# Refining a nanobody against a HicB-like antitoxin

The target is a HicB-like antitoxin domain-containing protein from Rhodospirillales. Its binding site combines beta strands, neighbouring loops and an alanine-rich helix bearing aspartates.

Target sequence: MNASAYPVIVRPLPPEQGVGYVAEVPDLPGCTAGGATPADASTAALDAIAAWIENARRTGEPVPPPSERLREVTQ

Starting nanobody: QVQLQESGGGLVMTGGSLRLSCAVSGRTYSVQGVAWFRQAPGKEREFVSGMNTLLPSTYSADSVKDRFTISRDKTKNTVYLQMNSLKPEDTAVYYCAARVFFSPDIPRPPEEYNYWGQGTQVTVSS

Backbone model:
């Protein structure tokens, strides 16, 4: 299972929440991670993906595969 | 892949103070929130105080919010719970817990915390 294969969308936090960035993983519902910079958020997302997948395996839930469409668009 | 180790518990008189420490190790950059929970004999584990590691916000349960303060030393990867004006009702095992998914909201239910320490006993005597 390769966490880096999952597309990650990094956005600034809404101003009312504070200063920082959030990484969201569209293929994995609820898999989000924050950081002070976009790079920090992206790095934290890798660990969030690994944790999400481990939780799914422990509970017997299927692990959604990474979306290939986002990779093809950005090439 | 995050480990948590609590320390600083012990026996203290009513009105006294303790500072609990939660040493966070392993993949510490993945920790998005840290909270203290406590469990007294015969009771369910309850939220005490929590913080977000990105945002400056903290939250403490109403029963402790004017007596307990959560803080973090980023250089030591350690979260503290300063406990003042202790009461016998505060007697419990105190647990440090970490979540790896981001949320701006505090408190969160115990099932949303991915890693737990083994606990430290706090006993407040009359």
């Amino acid at each position: 299972m390769n966490a880096s294969a999952y597309p990650v969308i990094v956005r600034p936090l809404p101003p009312e929440q504070g200063v920082g960035y959030v990484a969201e993983v569209p293929d994995l519902p609820g898999c989000t991670a924050g950081g002070a910079t976009p790079a920090d958020a992206s790095t934290a997302a890798l660990d969030a993906i690994a944790a999400w997948i481990e939780n799914a395996r422990r509970t017997g839930e299927p692990v959604p595969p990474p979306s290939e469409r986002l990779r093809e668009v950005t090439q | 892949q995050v480990q948590l180790q609590e320390s600083g518990g012990g026996l203290v008189m009513t009105g006294g103070s303790l500072r609990l420490s939660c040493a966070v190790s392993g993949r510490t950059y993945s920790v998005q929130g840290v909270a203290w929970f406590r469990q007294a004999p015969g009771k369910e584990r309850e939220f005490v105080s929590g913080m977000n590691t990105l945002l400056p916000s903290t939250y403490s349960a109403d029963s402790v919010k004017d007596r307990f303060t959560i803080s973090r030393d980023k250089t030591k990867n350690t979260v503290y719970l300063q406990m003042n004006s202790l009461k016998p009702e505060d007697t419990a095992v105190y647990y440090c817990a970490a979540r790896v998914f981001f949320s701006p909201d505090i408190p969160r239910p115990p099932e949303e915390y991915n890693y737990w320490g083994q606990g430290t006993q706090v006993t407040v005597s009359s």

All structures and binding effects here are computed, not measured. Numbering is sequential along each chain, without an antibody numbering scheme. Substitutions are always in the nanobody, and each design is compared with the baseline, the best so far, which changes only where stated.

## 1. Q32F and L54W

In CDR1, Q32 lies against target A33 and G34, hydrogen-bonding to the G34 backbone. In CDR2, L54 rests on target G34 and G35. The pair is predicted to weaken binding sharply. No reliable pose emerges; phenylalanine cannot replace a side-chain hydrogen bond, and both rings may crowd the strand.

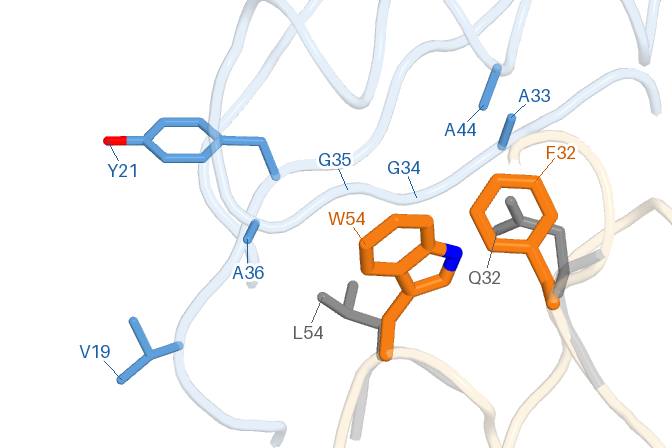
Q32F and L54W overlaid on the earlier pose near target A33, G34 and G35, with old side chains gray, new ones orange and target residues blue. In every panel, a dashed line is a polar contact in that particular model; only those that persist from model to model count as bonds in the text.

## 2. Y29T and F101R

Y29 in CDR1 touches target T43 and hydrogen-bonds to D47, while F101 in CDR3 nestles among target C31, A48, A51 and W52. Expected affinity falls steeply. The placement becomes uncertain, plausibly because charged arginine suits that nonpolar patch poorly.

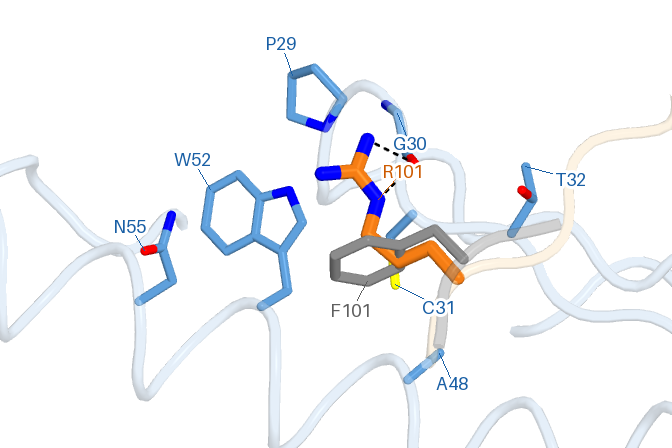
F101R near target C31, A48 and W52.

## 3. Q32R and F102L

Q32 bonds to target G34. F102 in CDR3 covers target L13, V22, T32 and A33, with backbone hydrogen bonding to T32. The modelled interface deteriorates badly, leaving no dependable pose. Arginine may be too long here, or leucine may cover too little of the strand.

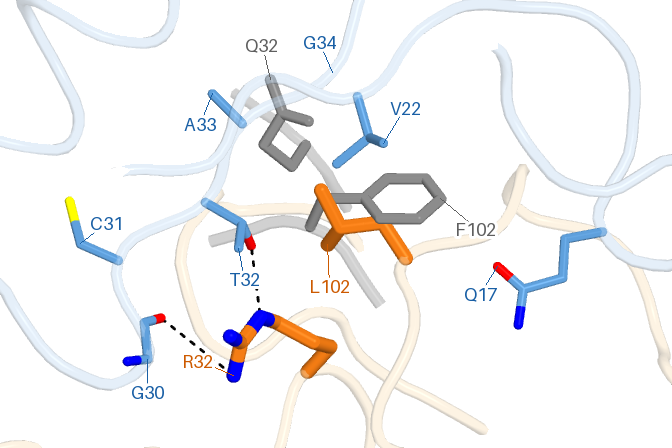
Q32R and F102L near target V22, T32, A33 and G34.

## 4. R27K and V100N

R27 in CDR1 forms a salt bridge with target D47, and V100 in CDR3 grazes target T32, A48 and A51. This design is expected to reduce affinity greatly. Lysine keeps the bridge and asparagine meets target A51, so the contacts do not explain the loss.

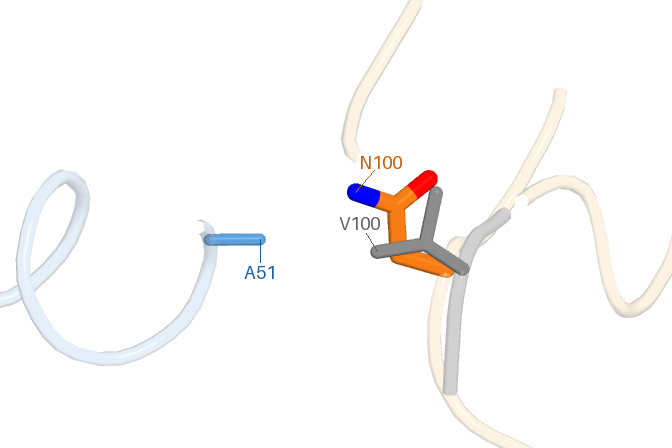
V100N beside target A51.

## 5. Y29T and L55I

Y29 engages target T43 and D47, whereas L55 in CDR2 only brushes target L13, Q17 and G18. The changes are predicted to strengthen binding, and both enter the baseline.

Threonine gives up the hydrogen bond and merely skims target A44, but isoleucine settles against target Q17 and the nanobody's L54 gains target L13. Closer CDR2 packing may outweigh the lost bond.

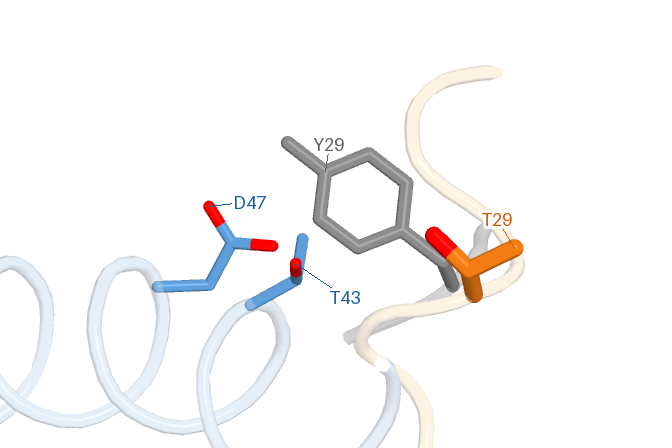
Y29T near target T43 and D47.

## 6. L54I and I55L

L54 spans target L13, G34 and G35, and I55 leans on target Q17. Predicted binding weakens. Contact with target L13 passes from position 54 to 55. Since these side chains are isomers, the cost probably reflects their branching shape.

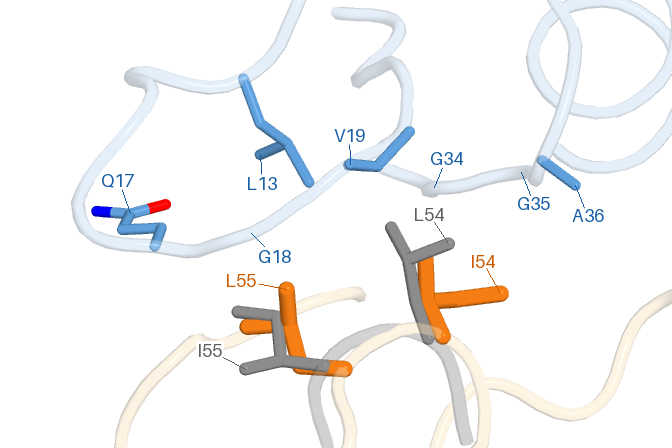
L54I and I55L near target L13, Q17, G34 and G35.

## 7. Q32P and V100L

Q32 holds the target G34 backbone, while V100 lightly touches target T32, A33, A48 and A51. The modelled interface deteriorates severely. With no trustworthy pose, one can only suggest that proline removes the bond and distorts CDR1, or that leucine needs more room.

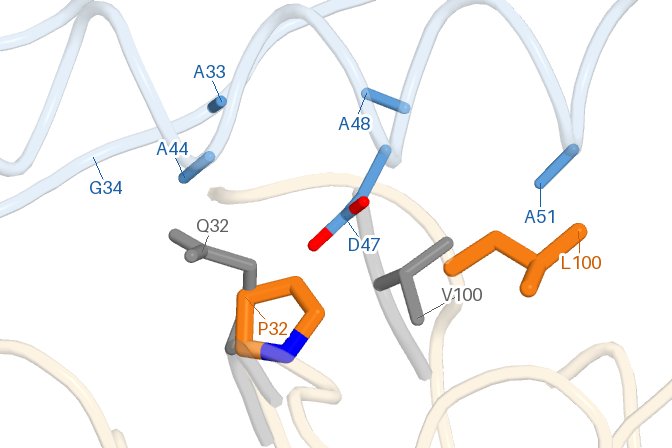
Q32P and V100L near target A33, G34, A48 and A51.

## 8. R27D, S30D, F101H and F102I

R27 and S30 both meet target D47; F101 occupies the patch by target W52, and F102 lies along target T32. Together these substitutions are predicted to weaken binding drastically. The complex has no settled arrangement. The new aspartates probably repel target D47, though replacing the phenylalanines could also contribute.

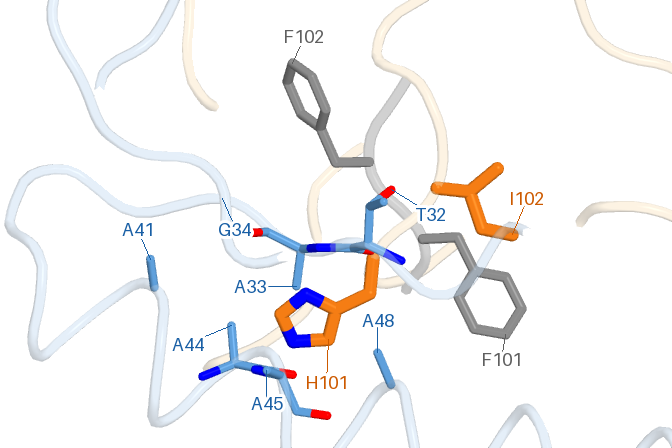
F101H and F102I overlaid on the earlier pose near target T32, A33 and A48.

## 9. R27G, L54F, I55M and N114H

R27 pairs with target D47, L54 and I55 cover the L13 and Q17 region, and N114 in CDR3 skims target A51 and N55. Affinity is expected to drop. Phenylalanine retains leucine's partners, but methionine makes only glancing contact, and glycine and histidine make nothing lasting. The missing salt bridge is one likely cost.

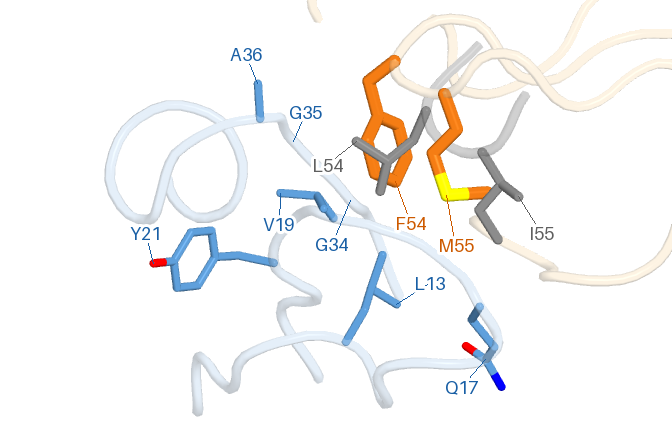
L54F and I55M near target L13, Q17, G34 and G35.

## 10. S30F and F102L

S30 sits against target D47, and F102 follows the target strand at T32 and A33. A large loss of affinity is predicted, with no credible pose. A bulky ring may not fit beside the aspartate, although F102L could be responsible too.

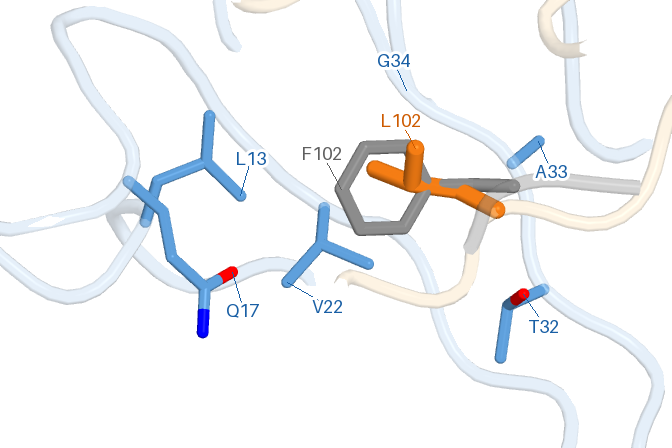
F102L near target L13, V22, T32 and A33.

## 11. F101I and P104L

F101 contacts target C31, A48, A51 and W52, while P104 in CDR3 now just reaches target Q17. The pair is expected to enhance affinity and joins the baseline.

Isoleucine keeps target A48, A51 and W52 but releases C31; leucine still only grazes Q17. Elsewhere, S30 gains a hydrogen bond to target D47, V100 presses on D47 and I55 reaches target L13, while F102 loses target V22. A smaller nonpolar residue at 101 may let the loops settle closer.

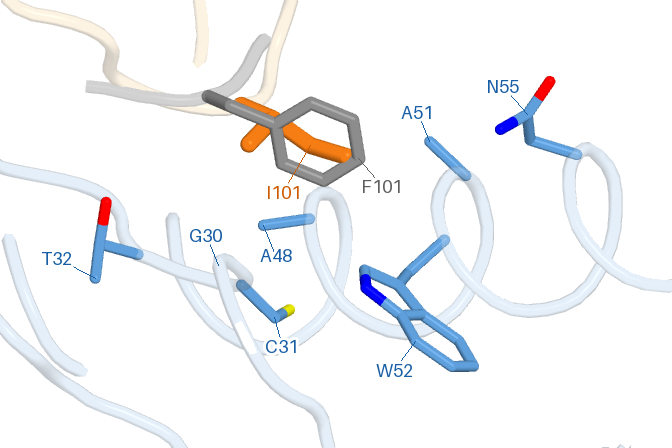
F101I near target C31, A48, A51 and W52.

## 12. Q32D, I55T, I101P and F102L

Q32 and F102 grip target residues T32 to G34, I55 touches target L13 and Q17, and I101 sits by target W52. The modelled interface becomes far poorer and no convincing pose remains. Aspartate cannot donate glutamine's hydrogen bond, and proline may bend CDR3, but the causes cannot be separated.

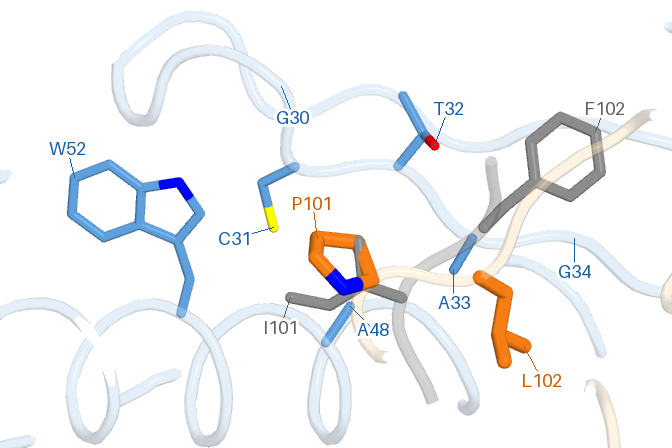
I101P and F102L near target T32, A33, A48 and W52.

## 13. G33A, T53P, P56G and P109S

The nanobody's G33, T53 and P109 make no persistent target contact, and P56 only brushes target Q17. The modelled interface improves, so all four substitutions pass into the baseline.

None of the new residues touches the target steadily. L104 now rests on target Q17, while I55 loses target L13. Glycine and proline strongly influence backbone shape, so the benefit may come from loop conformation.

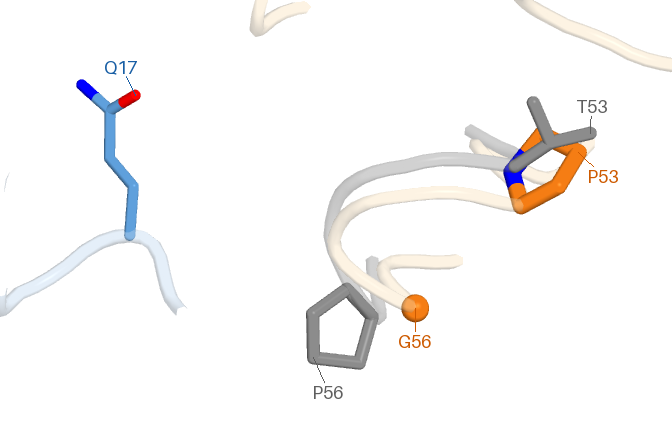
T53P and P56G with target Q17.

## 14. T29R and S30N

The nanobody's T29 skims target G34, D40 and A44. S30 touches target A44 and hydrogen-bonds to D47. This design is predicted to weaken binding. Yet arginine forms a salt bridge with target D40, and asparagine preserves serine's contacts. The bridge may not repay the cost of desolvating and immobilizing a long, charged side chain.

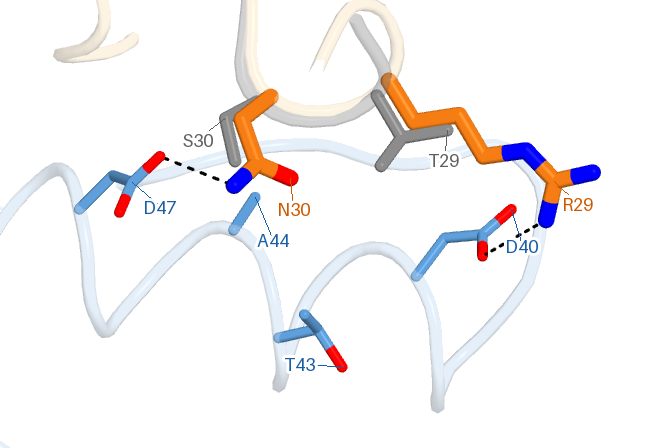
T29R and S30N near target D40, A44 and D47.

## 15. V100I and N114Y

V100 lightly contacts the target strand and helix, and N114 grazes target A51. Expected affinity declines markedly. Both new residues press on target A51, with isoleucine also meeting D47, while I101 loses A51. The added bulk may displace a more useful contact.

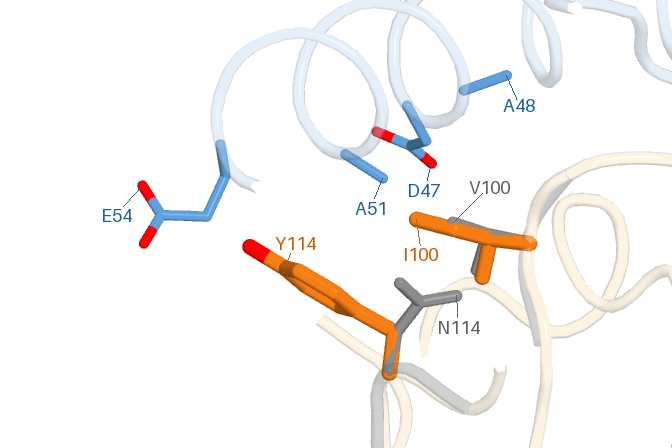
V100I and N114Y near target D47, A48 and A51.

## 16. T29Y and I101L

The nanobody's T29 sits loosely near target A44, and I101 contacts target A48, A51 and W52. The modelled interface deteriorates. Tyrosine meets target T43 and A44 without recovering its hydrogen bond, and S30 loses A44. Leucine touches target C31 and A48 but leaves A51 and W52, suggesting that isoleucine's shape fits better.

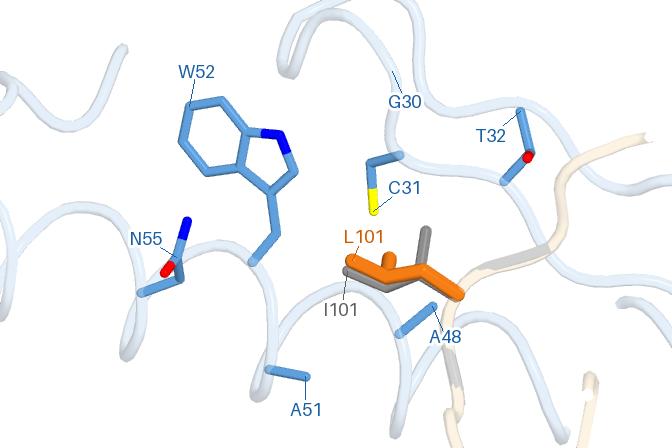
I101L near target C31, A48, A51 and W52.

## 17. T29F and Q32T

The nanobody's T29 makes only light contact, whereas Q32 bonds to target G34. Binding is predicted to weaken greatly. Phenylalanine covers target T43 and A44, but the new threonine scarcely reaches G34, and F102 loses a backbone hydrogen bond to target T32. Extra packing of R27 on target D47 and F102 on target L13 apparently cannot offset the looser hold on the strand.

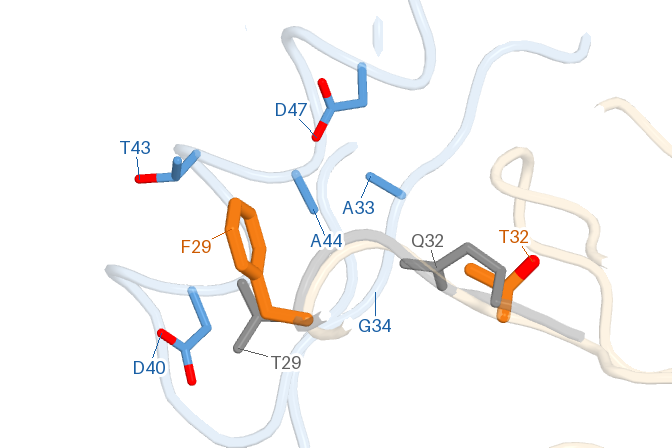
T29F and Q32T near target G34, T43 and A44.

## 18. Q32G and F102Y

Q32 engages target A33 and G34, beside F102 on target T32 and A33. The substitutions are expected to reduce affinity substantially. Glycine makes no lasting contact. Tyrosine keeps the backbone-to-backbone bond with target T32 and extends to G34, while target A51 shifts from I101 to V100. Losing glutamine's hydrogen bond is a likely cause, though tyrosine may contribute.

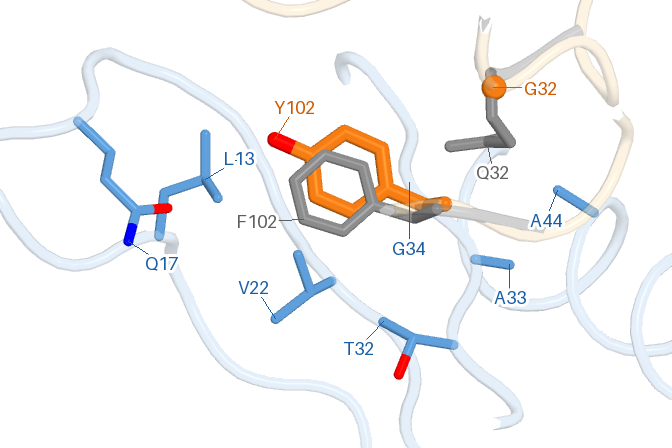
Q32G and F102Y near target T32, A33 and G34.

## The resulting nanobody

Design 13 is the best overall, carrying Y29T, G33A, T53P, L55I, P56G, F101I, P104L and P109S. Its interface is confidently modelled, and it is predicted to bind far more strongly than the starting nanobody.

Final sequence: QVQLQESGGGLVMTGGSLRLSCAVSGRTTSVQAVAWFRQAPGKEREFVSGMNPLIGSTYSADSVKDRFTISRDKTKNTVYLQMNSLKPEDTAVYYCAARVIFSLDIPRSPEEYNYWGQGTQVTVSS

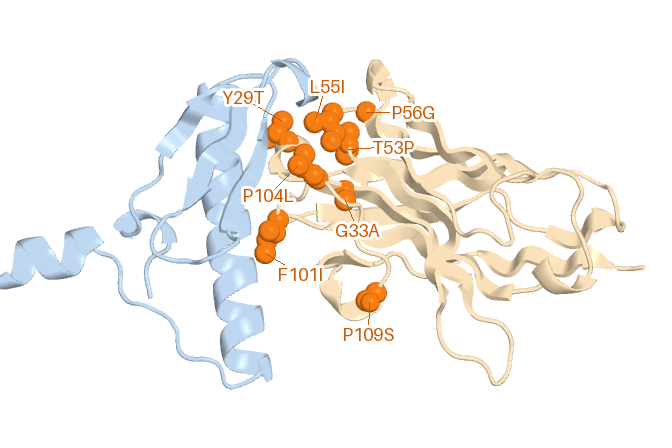
The final complex, with the target pale blue, the nanobody pale orange and substituted side chains as orange spheres.

## What the predictions favor

Along the target strand, the predictions favor Q32 hydrogen-bonding to the backbone of target G34, and F102 pairing with target T32 while covering A33. Every design replacing either fares far worse, though substitutions always come in groups, so individual effects remain inferences.

On the helix, target D47 suits a positive R27 and a small hydrogen-bonding S30. The nonpolar patch of target A48, A51 and W52 suits branched, hydrophobic I101. Aliphatic residues complete the interface, with L54 on target L13, G34 and G35, and I55 and L104 near target Q17. Loop residues outside direct contact also appear to matter.

The predictions argue against acidic residues facing target D47, charge or proline at nanobody position 101, and added bulk at positions 29, 30 and 100. A new contact alone does not ensure better predicted binding, especially when an existing one is lost.